# Side-chain swaps in an antibody Fv against Sinorhizobium fredii y4jC

A leucine just beyond a helix of the target lay within reach of both antibody chains, in a site that also took in the helix, nearby strands and loops. The target was the uncharacterized protein y4jC from Sinorhizobium fredii. All structures and binding outcomes were computed predictions, not measurements.

Target: MIGPSRGLRIMVATQPVDFRRGMNGLVALVGSALLADPYCGDIFVFRAKRCDRLRCIYWDGSGMILSTKWLESGKFIFPPVKDGALHMSPEEFSLLVAGLDWTRVKRKPVKRPTKVA

Starting Fv: VH: EVQLVQSGAEVKKPGSSVKVSCKASGGTLYSYYVSWVRQAPGQGLEWMGAIFSYFGRINYAQKFQGRVTITADESTSTAYMELSSLRSEDTAVYYCARVSILGSRFDYWGQGTLVTVSS VL: NFMLTQPHSVSESPGKTVTISCTRSSGSISGGYVQWYQQRPGSAPTTVIYESNKRPSGVPDRFSGSIDSSSNSASLTISGLKTEDEADYYCQSADVSQRARVFGGGTKLTVL

Predicted starting complex, target first:
């Protein structure tokens, strides 16, 4: 259930959120804080103060999905709290959700064709 | 701690423009919404627009569309608001404010910049 | 587009309770969060309620916020009024469709 949608943006809110609020509370936070449409298909990622809890919400075309993950051991490596809200690539997000170090992921530049297709 | 410091008061003639700056210290503006809010004498708060530089988003209140330009410079941690074609009713205190992700609130406000438009 | 309507002024005696309303003109007030700001003369606003009913650190628990879906309104309630509570109060919500933030007209609270 948690994982990047193909071709969609993944937005991470770095400041911790109280996870006692349910789906509607997180939907409201997307609208009020990010002025974003929670139904646009982007994945909105929230963290708890505890670094072993993560939640995502996203619209999949037919319904709003709330995914919650906690780690049995270890901690998620979240972006620094001071960074506000950030984008993640699908590759970085997959590592984040797995509780792995996403900060070492680098996309190699690809030489772009110089010829109009 | 984050602190927002705005440029000083200005006196302007009708038809001219004003550009107000808002510099952050102790934090960043780049990855937050930064809004501009004005308050005419004896009146309420009026949202003018906002910028979220990291996501390339700039939005203006409909009332100010075409007269307001909001920009930011990450290298100096400074946001700017420029209002053109000034009228006497544009006399107000202009605030910048950063929006917290936690709580959806303006968590830091600048001190305000008085702009007086008079002949 | 929607508007947030507040009473122009309210007054009450020290020690009593006051409620300031904030009514949304179109669309549901429950669909988003409402913030409340206190502003004293010559100062920038400060937050007293966020996410409709939460208090920032340092705000006394005599400040509370609520939502009433049936009247499509938010309320700021201040119990045990003190003279220091005399200020202007603004509600604020987001208009996601316009990517805008909307303030109420403001309410002057007088503590007699």
């Amino acid at each position: 259930m948690i994982g990047p949608s193909r071709g969609l943006r993944i937005m991470v809110a770095t400041q911790p959120v109280d996870f006692r609020r349910g789906m509607n509370g997180l939907v409201a936070l997307v609208g009020s804080a990010l002025l974003a449409d929670p139904y646009c298909g982007d994945i909105f990622v929230f963290r708890a103060k505890r670094c072993d809890r993560l939640r995502c919400i996203y619209w999949d075309g037919s319904g709003m999905i709330l995914s919650t993950k906690w780690l049995e051991s270890g901690k998620f490596i979240f972006p620094p709290v001071k960074d506000g809200a950030l984008h993640m690539s699908p590759e970085e997000f997959s590592l984040l959700v797995a509780g792995l170090d996403w900060t070492r992921v680098k996309r190699k530049p690809v030489k772009r064709p110089t010829k109009v297709a | 701690e984050v602190q927002l410091v705005q440029s000083g008061a200005e006196v302007k003639k009708p038809g001219s423009s004003v550009k107000v700056s808002c510099k952050a210290s102790g934090g960043t503006l780049y990855s937050y919404y930064v809004s501009w809010v004005r308050q005419a004498p004896g009146q309420g708060l009026e949202w003018m627009g906002a910028i979220f530089s990291y996501f390339g988003r700039i939005n203006y209140a409909q009332k100010f569309q075409g007269r307001v330009t909001i920009t930011a410079d990450e290298s100096t941690s400074t946001a700017y608001m420029e209002l053109s074609s000034l009228r006497s009713e544009d006399t107000a205190v202009y605030y910048c404010a950063r929006v917290s992700i936690l709580g959806s609130r303006f968590d830091y406000w600048g001190q305000g910049t008085l702009v007086t438009v008079s002949s | 587009n929607f508007m947030l309507t507040q009473p122009h002024s309210v007054s009450e005696s020290p020690g009593k309770t006051v409620t300031i309303s904030c009514t949304r003109s179109s669309g549901s007030i429950s669909g988003g969060y409402v913030q409340w700001y206190q502003q004293r003369p010559g100062s920038a606003p400060t937050t007293v309620i966020y996410e409709s009913n939460k208090r920032p650190s340092g705000v006394p628990d005599r400040f509370s916020g609520s939502i009433d879906s049936s009247s499509n309104s938010a309320s700021l309630t201040i119990s045990g009024l003190k003279t220091e509570d005399e200020a202007d109060y603004y509600c604020q919500s987001a208009d996601v469709s316009q990517r805008a933030r909307v303030f109420g007209g403001g309410t002057k609270l007088t503590v007699l």

The prefixes H: and L: mark heavy- and light-chain residues, numbered sequentially along each chain; target residues have no prefix. Each variant was made from the template, the best design at that point.

## 1. L:Lys54 to Gln

L:Lys54, in CDR-L2, lay near the like charge of Arg21. Bearing Gln, the binder was predicted to bind with about unchanged strength, and the template stayed. Gln made no steady target contact, which suggested that the repulsion had cost little.

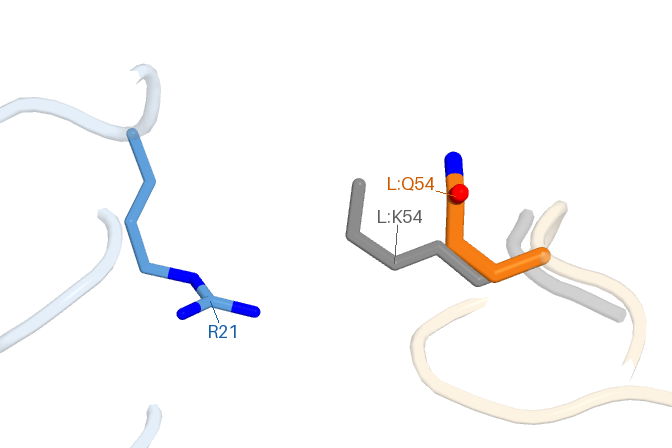
L:Lys54 to Gln near Arg21, with the old side chain gray, the new one orange and the target's residue blue. Dashes in these pictures mark polar contacts in a single prediction; a bond that most other predictions lack is treated as absent in the text.

## 2. H:Tyr54 to Ser and H:Ile101 to Phe

H:Tyr54, in CDR-H2, rested against Leu86 and His87, while H:Ile101, in CDR-H3, touched Ala13, Gln15, Gly84 and Ala85. Predicted binding improved after these swaps, and the variant became the template.

Ser hydrogen-bonded to the Ala85 backbone. Phe reached Leu29, Ala33, Leu34 and Phe46, and its backbone bonded to that of Asp83. The ring plausibly covered this hydrophobic patch more fully, although neither swap was tested alone.

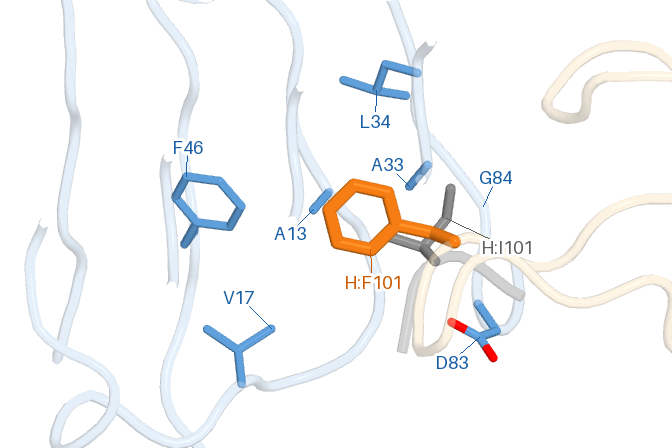
H:Ile101 to Phe, with Ala13, Ala33, Leu34, Phe46 and Asp83.

## 3. H:Phe52 to Leu

H:Phe52, in CDR-H2, lay against Met11, Leu34 and Ala85. Introducing Leu lowered the predicted affinity, so Phe was retained. Leu reached only Ala85 and was probably too small to span the nonpolar surface between strands and helix.

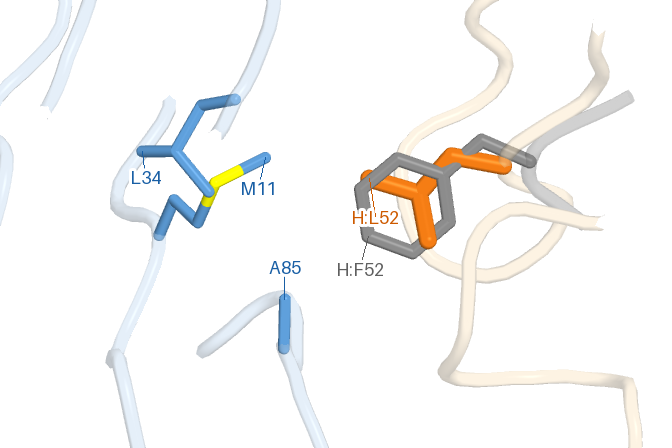
H:Phe52 to Leu beside Met11, Leu34 and Ala85.

## 4. L:Ala94 to Ile and L:Arg99 to Phe

In CDR-L3, L:Ala94 grazed Gly31, Ser32 and Leu35, and L:Arg99 hydrogen-bonded to the Leu35 backbone. With both swaps, the binder was predicted to bind far less strongly and was set aside. The complex could not be modelled reliably. Crowding by Ile or loss of the arginine's bond could have contributed.

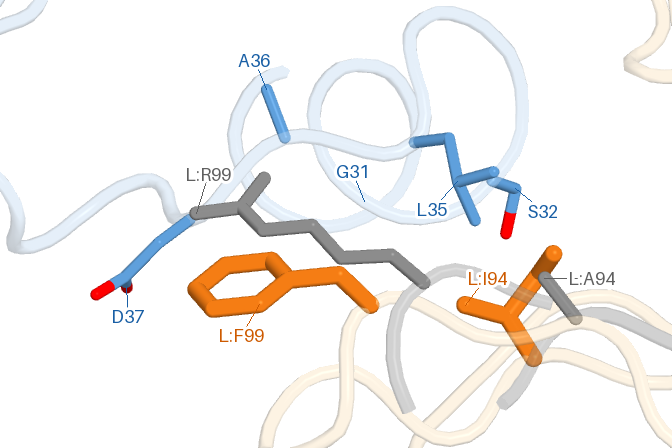
L:Ala94 to Ile and L:Arg99 to Phe, with Gly31, Ser32, Leu35, Ala36 and Asp37.

## 5. H:Ser104 to Ile

H:Ser104, in CDR-H3, hydrogen-bonded to Ser32 and sat against it and Ala33. Computed binding deteriorated sharply after the swap to Ile, which was dropped. No dependable binding geometry emerged. Ile lacks a hydroxyl, and its branched side chain may not have fitted so near the helix.

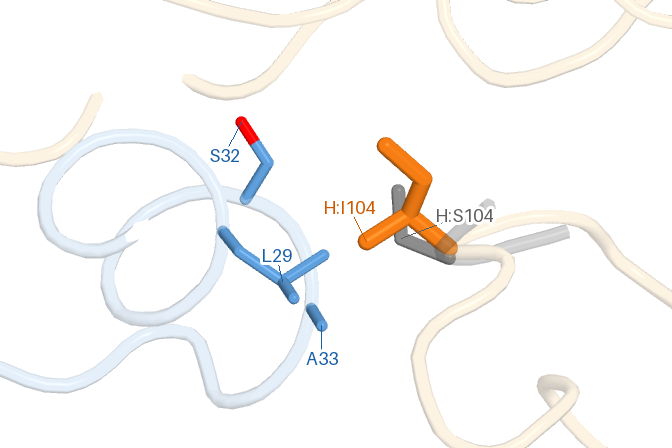
H:Ser104 to Ile near Leu29, Ser32 and Ala33.

## 6. L:Ala94 to Lys

L:Ala94, in light contact with Gly31, Ser32 and Leu35, was now changed alone. Introducing Lys greatly lowered the expected affinity, and Ala stayed. The binder's placement was again uncertain. Together with variant 4, this suggested little room for a large side chain here.

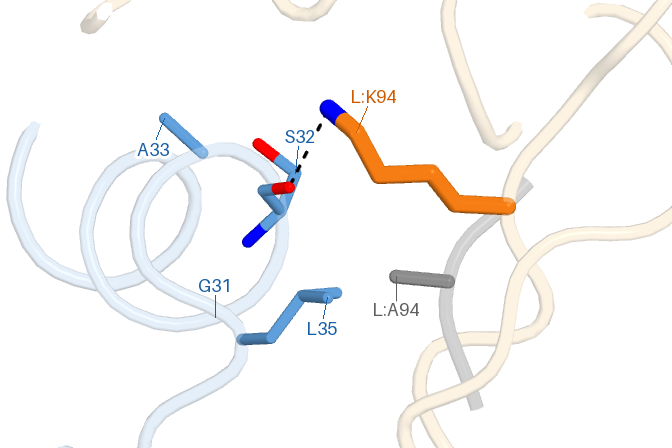
L:Ala94 to Lys, with Gly31, Ser32, Ala33 and Leu35.

## 7. L:Ala100 to Leu

L:Ala100, in CDR-L3, only brushed Leu35. Bearing Leu, the binder was predicted to bind less strongly, and the swap was not kept. Leu added no real packing, while H:Phe55 lost its contacts with Arg9. The local contacts did not explain the decline.

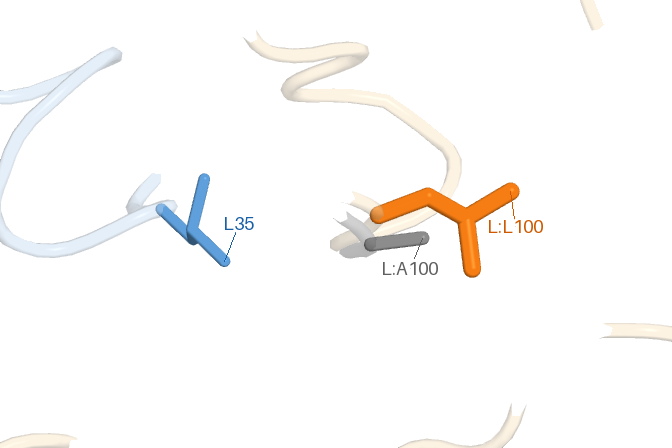
L:Ala100 to Leu beside Leu35.

## 8. H:Phe55 to Tyr

H:Phe55, in CDR-H2, contacted Arg9, Met11 and His87. Modelled binding improved after the swap to Tyr, which entered the template.

The ring kept Arg9 and Met11 but exchanged His87 for Leu34 and Ala36. Elsewhere, H:Arg105 gained a salt bridge to Asp83, and H:Ser104 let go of Ser32. The added hydroxyl may have favored a ring position nearer the end of the helix.

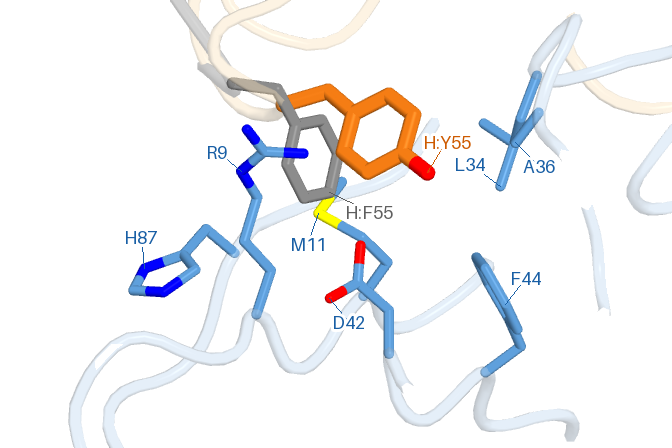
H:Phe55 to Tyr, with Arg9, Met11, Leu34, Ala36 and His87.

## 9. H:Ser31 to Tyr and H:Tyr33 to Gly

In CDR-H1, H:Ser31 touched Val81 and Leu86 and paired backbones with Ala85, while H:Tyr33 lay against Leu34 and Leu35. Introducing both swaps kept the predicted affinity about level, and the template stood.

H:Tyr31 preserved the serine's contacts, including the backbone bond. Gly made no steady contact, but H:Trp47 now reached Leu35, perhaps offsetting the missing ring.

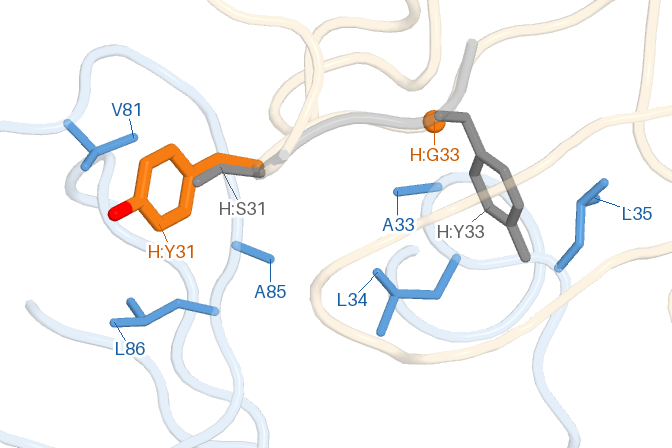
H:Ser31 to Tyr and H:Tyr33 to Gly, with Leu34, Leu35, Val81, Ala85 and Leu86.

## 10. L:Tyr33 to Phe

L:Tyr33, in CDR-L1, hydrogen-bonded to Arg21. Bearing Phe, the binder was expected to bind about as strongly, and Tyr was retained. Phe gave up the bond and settled against Leu29, so nonpolar packing may have compensated for the lost hydroxyl.

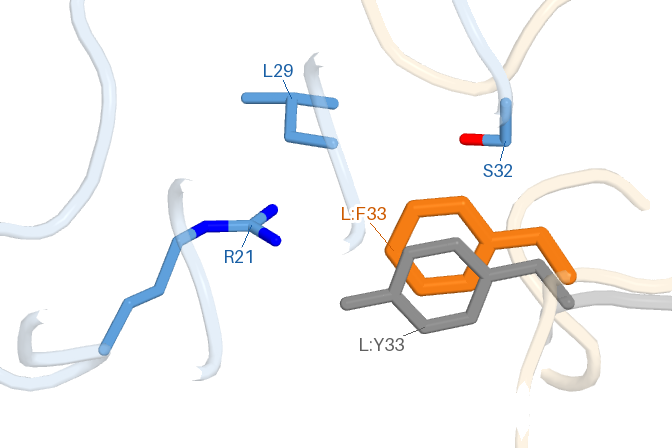
L:Tyr33 to Phe near Arg21, Leu29 and Ser32.

## 11. L:Tyr33 to Trp and L:Arg101 to His

L:Tyr33 bonded to Arg21, while L:Arg101, in CDR-L3, bonded to the Ser32 and Ala33 backbones and leaned on Leu35. Predicted binding deteriorated severely after the two swaps, and both were discarded.

Trp touched Ala28 and His touched Leu35, with none of those hydrogen bonds left. CDR-H1 also lost packing on Val81 and Leu86. Either ring might have fitted poorly against the helix; their effects were not separated.

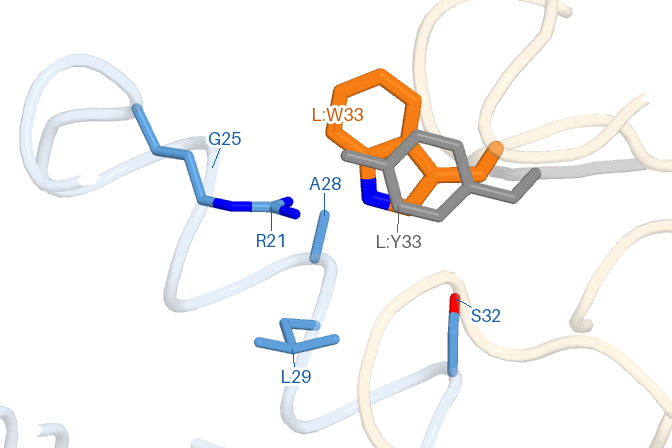
L:Tyr33 to Trp, with Arg21, Gly25, Ala28, Leu29 and Ser32.

## 12. H:Arg105 to Ala

H:Arg105, in CDR-H3, formed a salt bridge with Asp83. Introducing Ala probably lowered the predicted affinity, and Arg stayed. Ala had no lasting target contact, so loss of the charge pair was the simplest explanation for any decline.

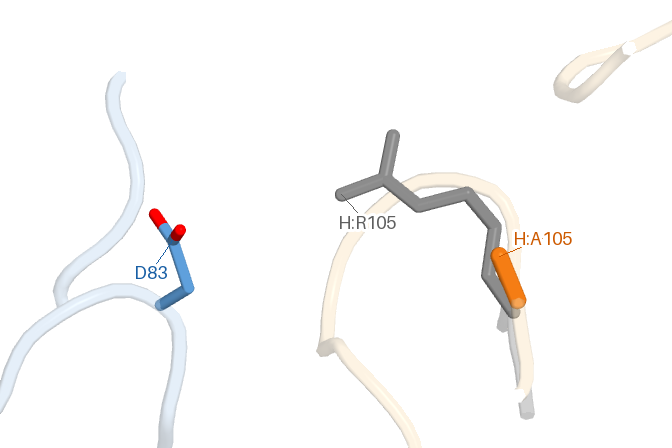
H:Arg105 to Ala near Asp83.

## 13. H:Tyr33 to Met and H:Ser54 to Ile

H:Tyr33 covered Leu34 and Leu35, and H:Ser54 touched Leu86 and bonded to the His87 backbone. Bearing both swaps, the binder was predicted to bind far less strongly and was not pursued.

Met touched only Leu35, and Ile met Thr14, Val81 and Leu86. The Fv shifted, breaking the backbone bond between H:Ser31 and Ala85. This displacement likely mattered, but the pair alone could not show which swap caused it.

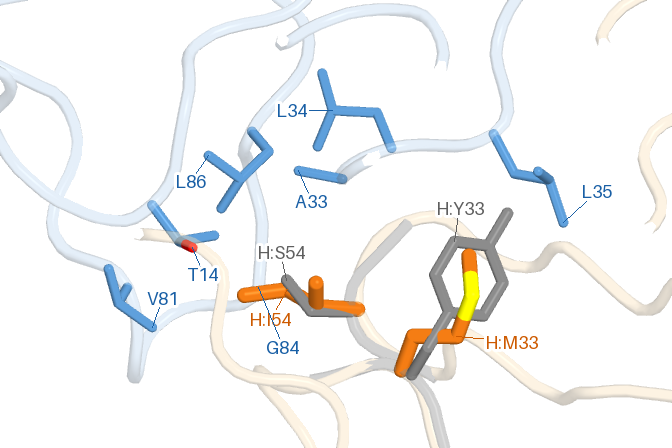
H:Tyr33 to Met and H:Ser54 to Ile near Thr14, Leu34, Leu35, Val81 and Leu86, with the old binder overlaid on the new pose.

## 14. L:Arg101 to Ser

L:Arg101 still contacted Leu35 and the backbones of Ser32 and Ala33. Computed binding improved after the swap to Ser, which was carried forward.

Ser scarcely reached Leu35, but H:Tyr33 now bonded to the Ser32 backbone and touched Ala33, and H:Tyr55 reached Phe44. Removing the long arginine may have let the heavy chain sit better, outweighing the hydrogen bonds given up.

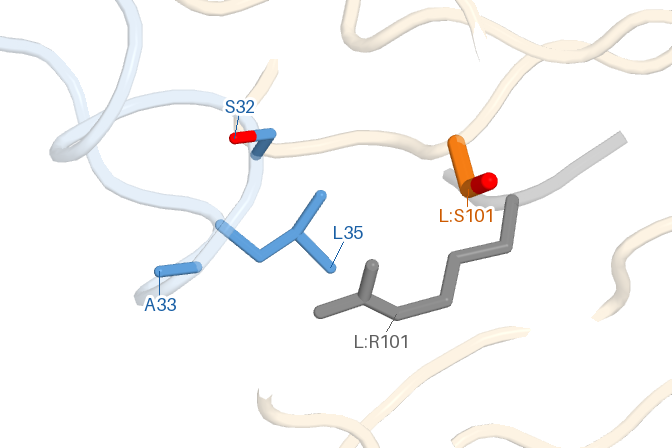
L:Arg101 to Ser beside Ser32, Ala33 and Leu35.

## 15. H:Tyr55 to Phe

In the new template, H:Tyr55 lay among Arg9, Met11, Ala36 and Phe44 and hydrogen-bonded to Asp42. Restoring Phe lowered the modelled affinity, so Tyr remained. The ring left Ala36, Asp42 and Phe44 and returned to His87. As in variant 8, the hydroxyl appeared to hold the ring in a more favorable position.

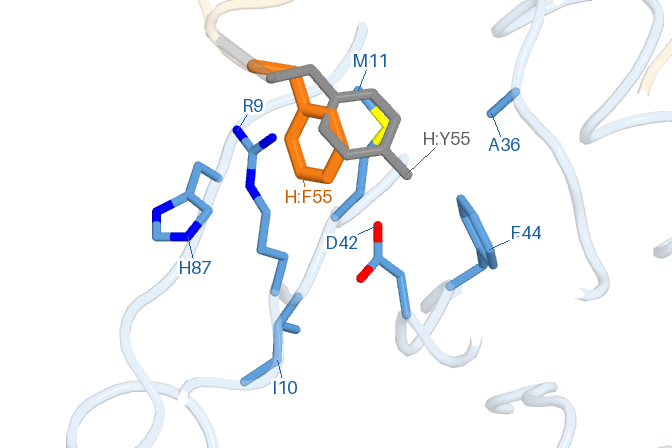
H:Tyr55 to Phe, with Arg9, Met11, Ala36, Asp42, Phe44 and His87.

## 16. H:Ser54 to Ile

H:Ser54 touched Leu86 and bonded to the Ala85 backbone. Bearing Ile alone, the binder was predicted to bind far less strongly, and Ser was kept.

Ile again met Thr14, Val81 and Leu86, the Fv moved, and the bond between H:Ser31 and Ala85 broke. This swap could therefore account for variant 13. Since the starting design had accommodated Tyr here, branching near the backbone or the lack of a hydroxyl seemed a likelier cause than size alone.

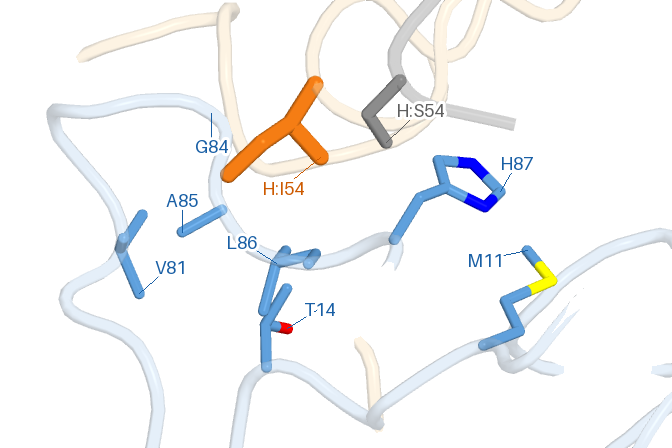
H:Ser54 to Ile near Thr14, Val81, Ala85 and Leu86.

## 17. H:Tyr33 to Asn

H:Tyr33 bonded to the Ser32 backbone and covered Ala33, Leu34 and Leu35. Predicted binding remained comparable after the swap to Asn, leaving the template unchanged. Asn bonded to the Leu34 backbone and touched Leu35, while H:Val99 picked up Ala33. As in variant 9, neighbors seemed able to make up for the ring.

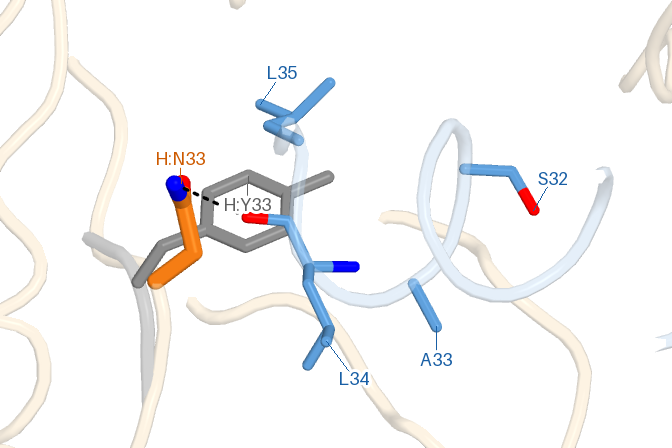
H:Tyr33 to Asn, with Ser32, Ala33, Leu34 and Leu35.

## Final design and target preferences

Variant 14 was the best design and was predicted to bind far better than the start. It carried H:Tyr54 to Ser, H:Phe55 to Tyr, H:Ile101 to Phe and L:Arg101 to Ser.

Final Fv: VH: EVQLVQSGAEVKKPGSSVKVSCKASGGTLYSYYVSWVRQAPGQGLEWMGAIFSSYGRINYAQKFQGRVTITADESTSTAYMELSSLRSEDTAVYYCARVSFLGSRFDYWGQGTLVTVSS VL: NFMLTQPHSVSESPGKTVTISCTRSSGSISGGYVQWYQQRPGSAPTTVIYESNKRPSGVPDRFSGSIDSSSNSASLTISGLKTEDEADYYCQSADVSQRASVFGGGTKLTVL

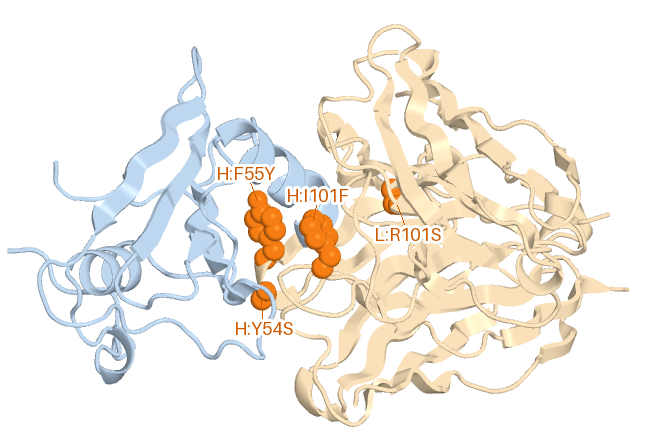
The final complex, with the target pale blue, the binder pale orange and the changed side chains as orange spheres.

The predictions favored heavy-chain aromatics on the nonpolar surface around Met11, Ala33 and Leu34. These were H:Phe52, H:Tyr55 with its bond to Asp42, and H:Phe101, although the last was introduced only together with H:Ser54 and finally packed against just Ala33. At the Ala85 strand, they favored the small, polar H:Ser54 and an intact backbone bond from H:Ser31. H:Arg105 was probably worth keeping.

Along the helix, the predictions favored small CDR-L3 side chains, namely L:Ala94, L:Ala100 and L:Ser101, and accepted Tyr or Phe at L:33. H:Tyr33 and L:Lys54 appeared replaceable. The changes to avoid were Ile at H:54 or H:104, added bulk at L:94 or L:100, and loss of the ring at H:52 or the hydroxyl at H:55.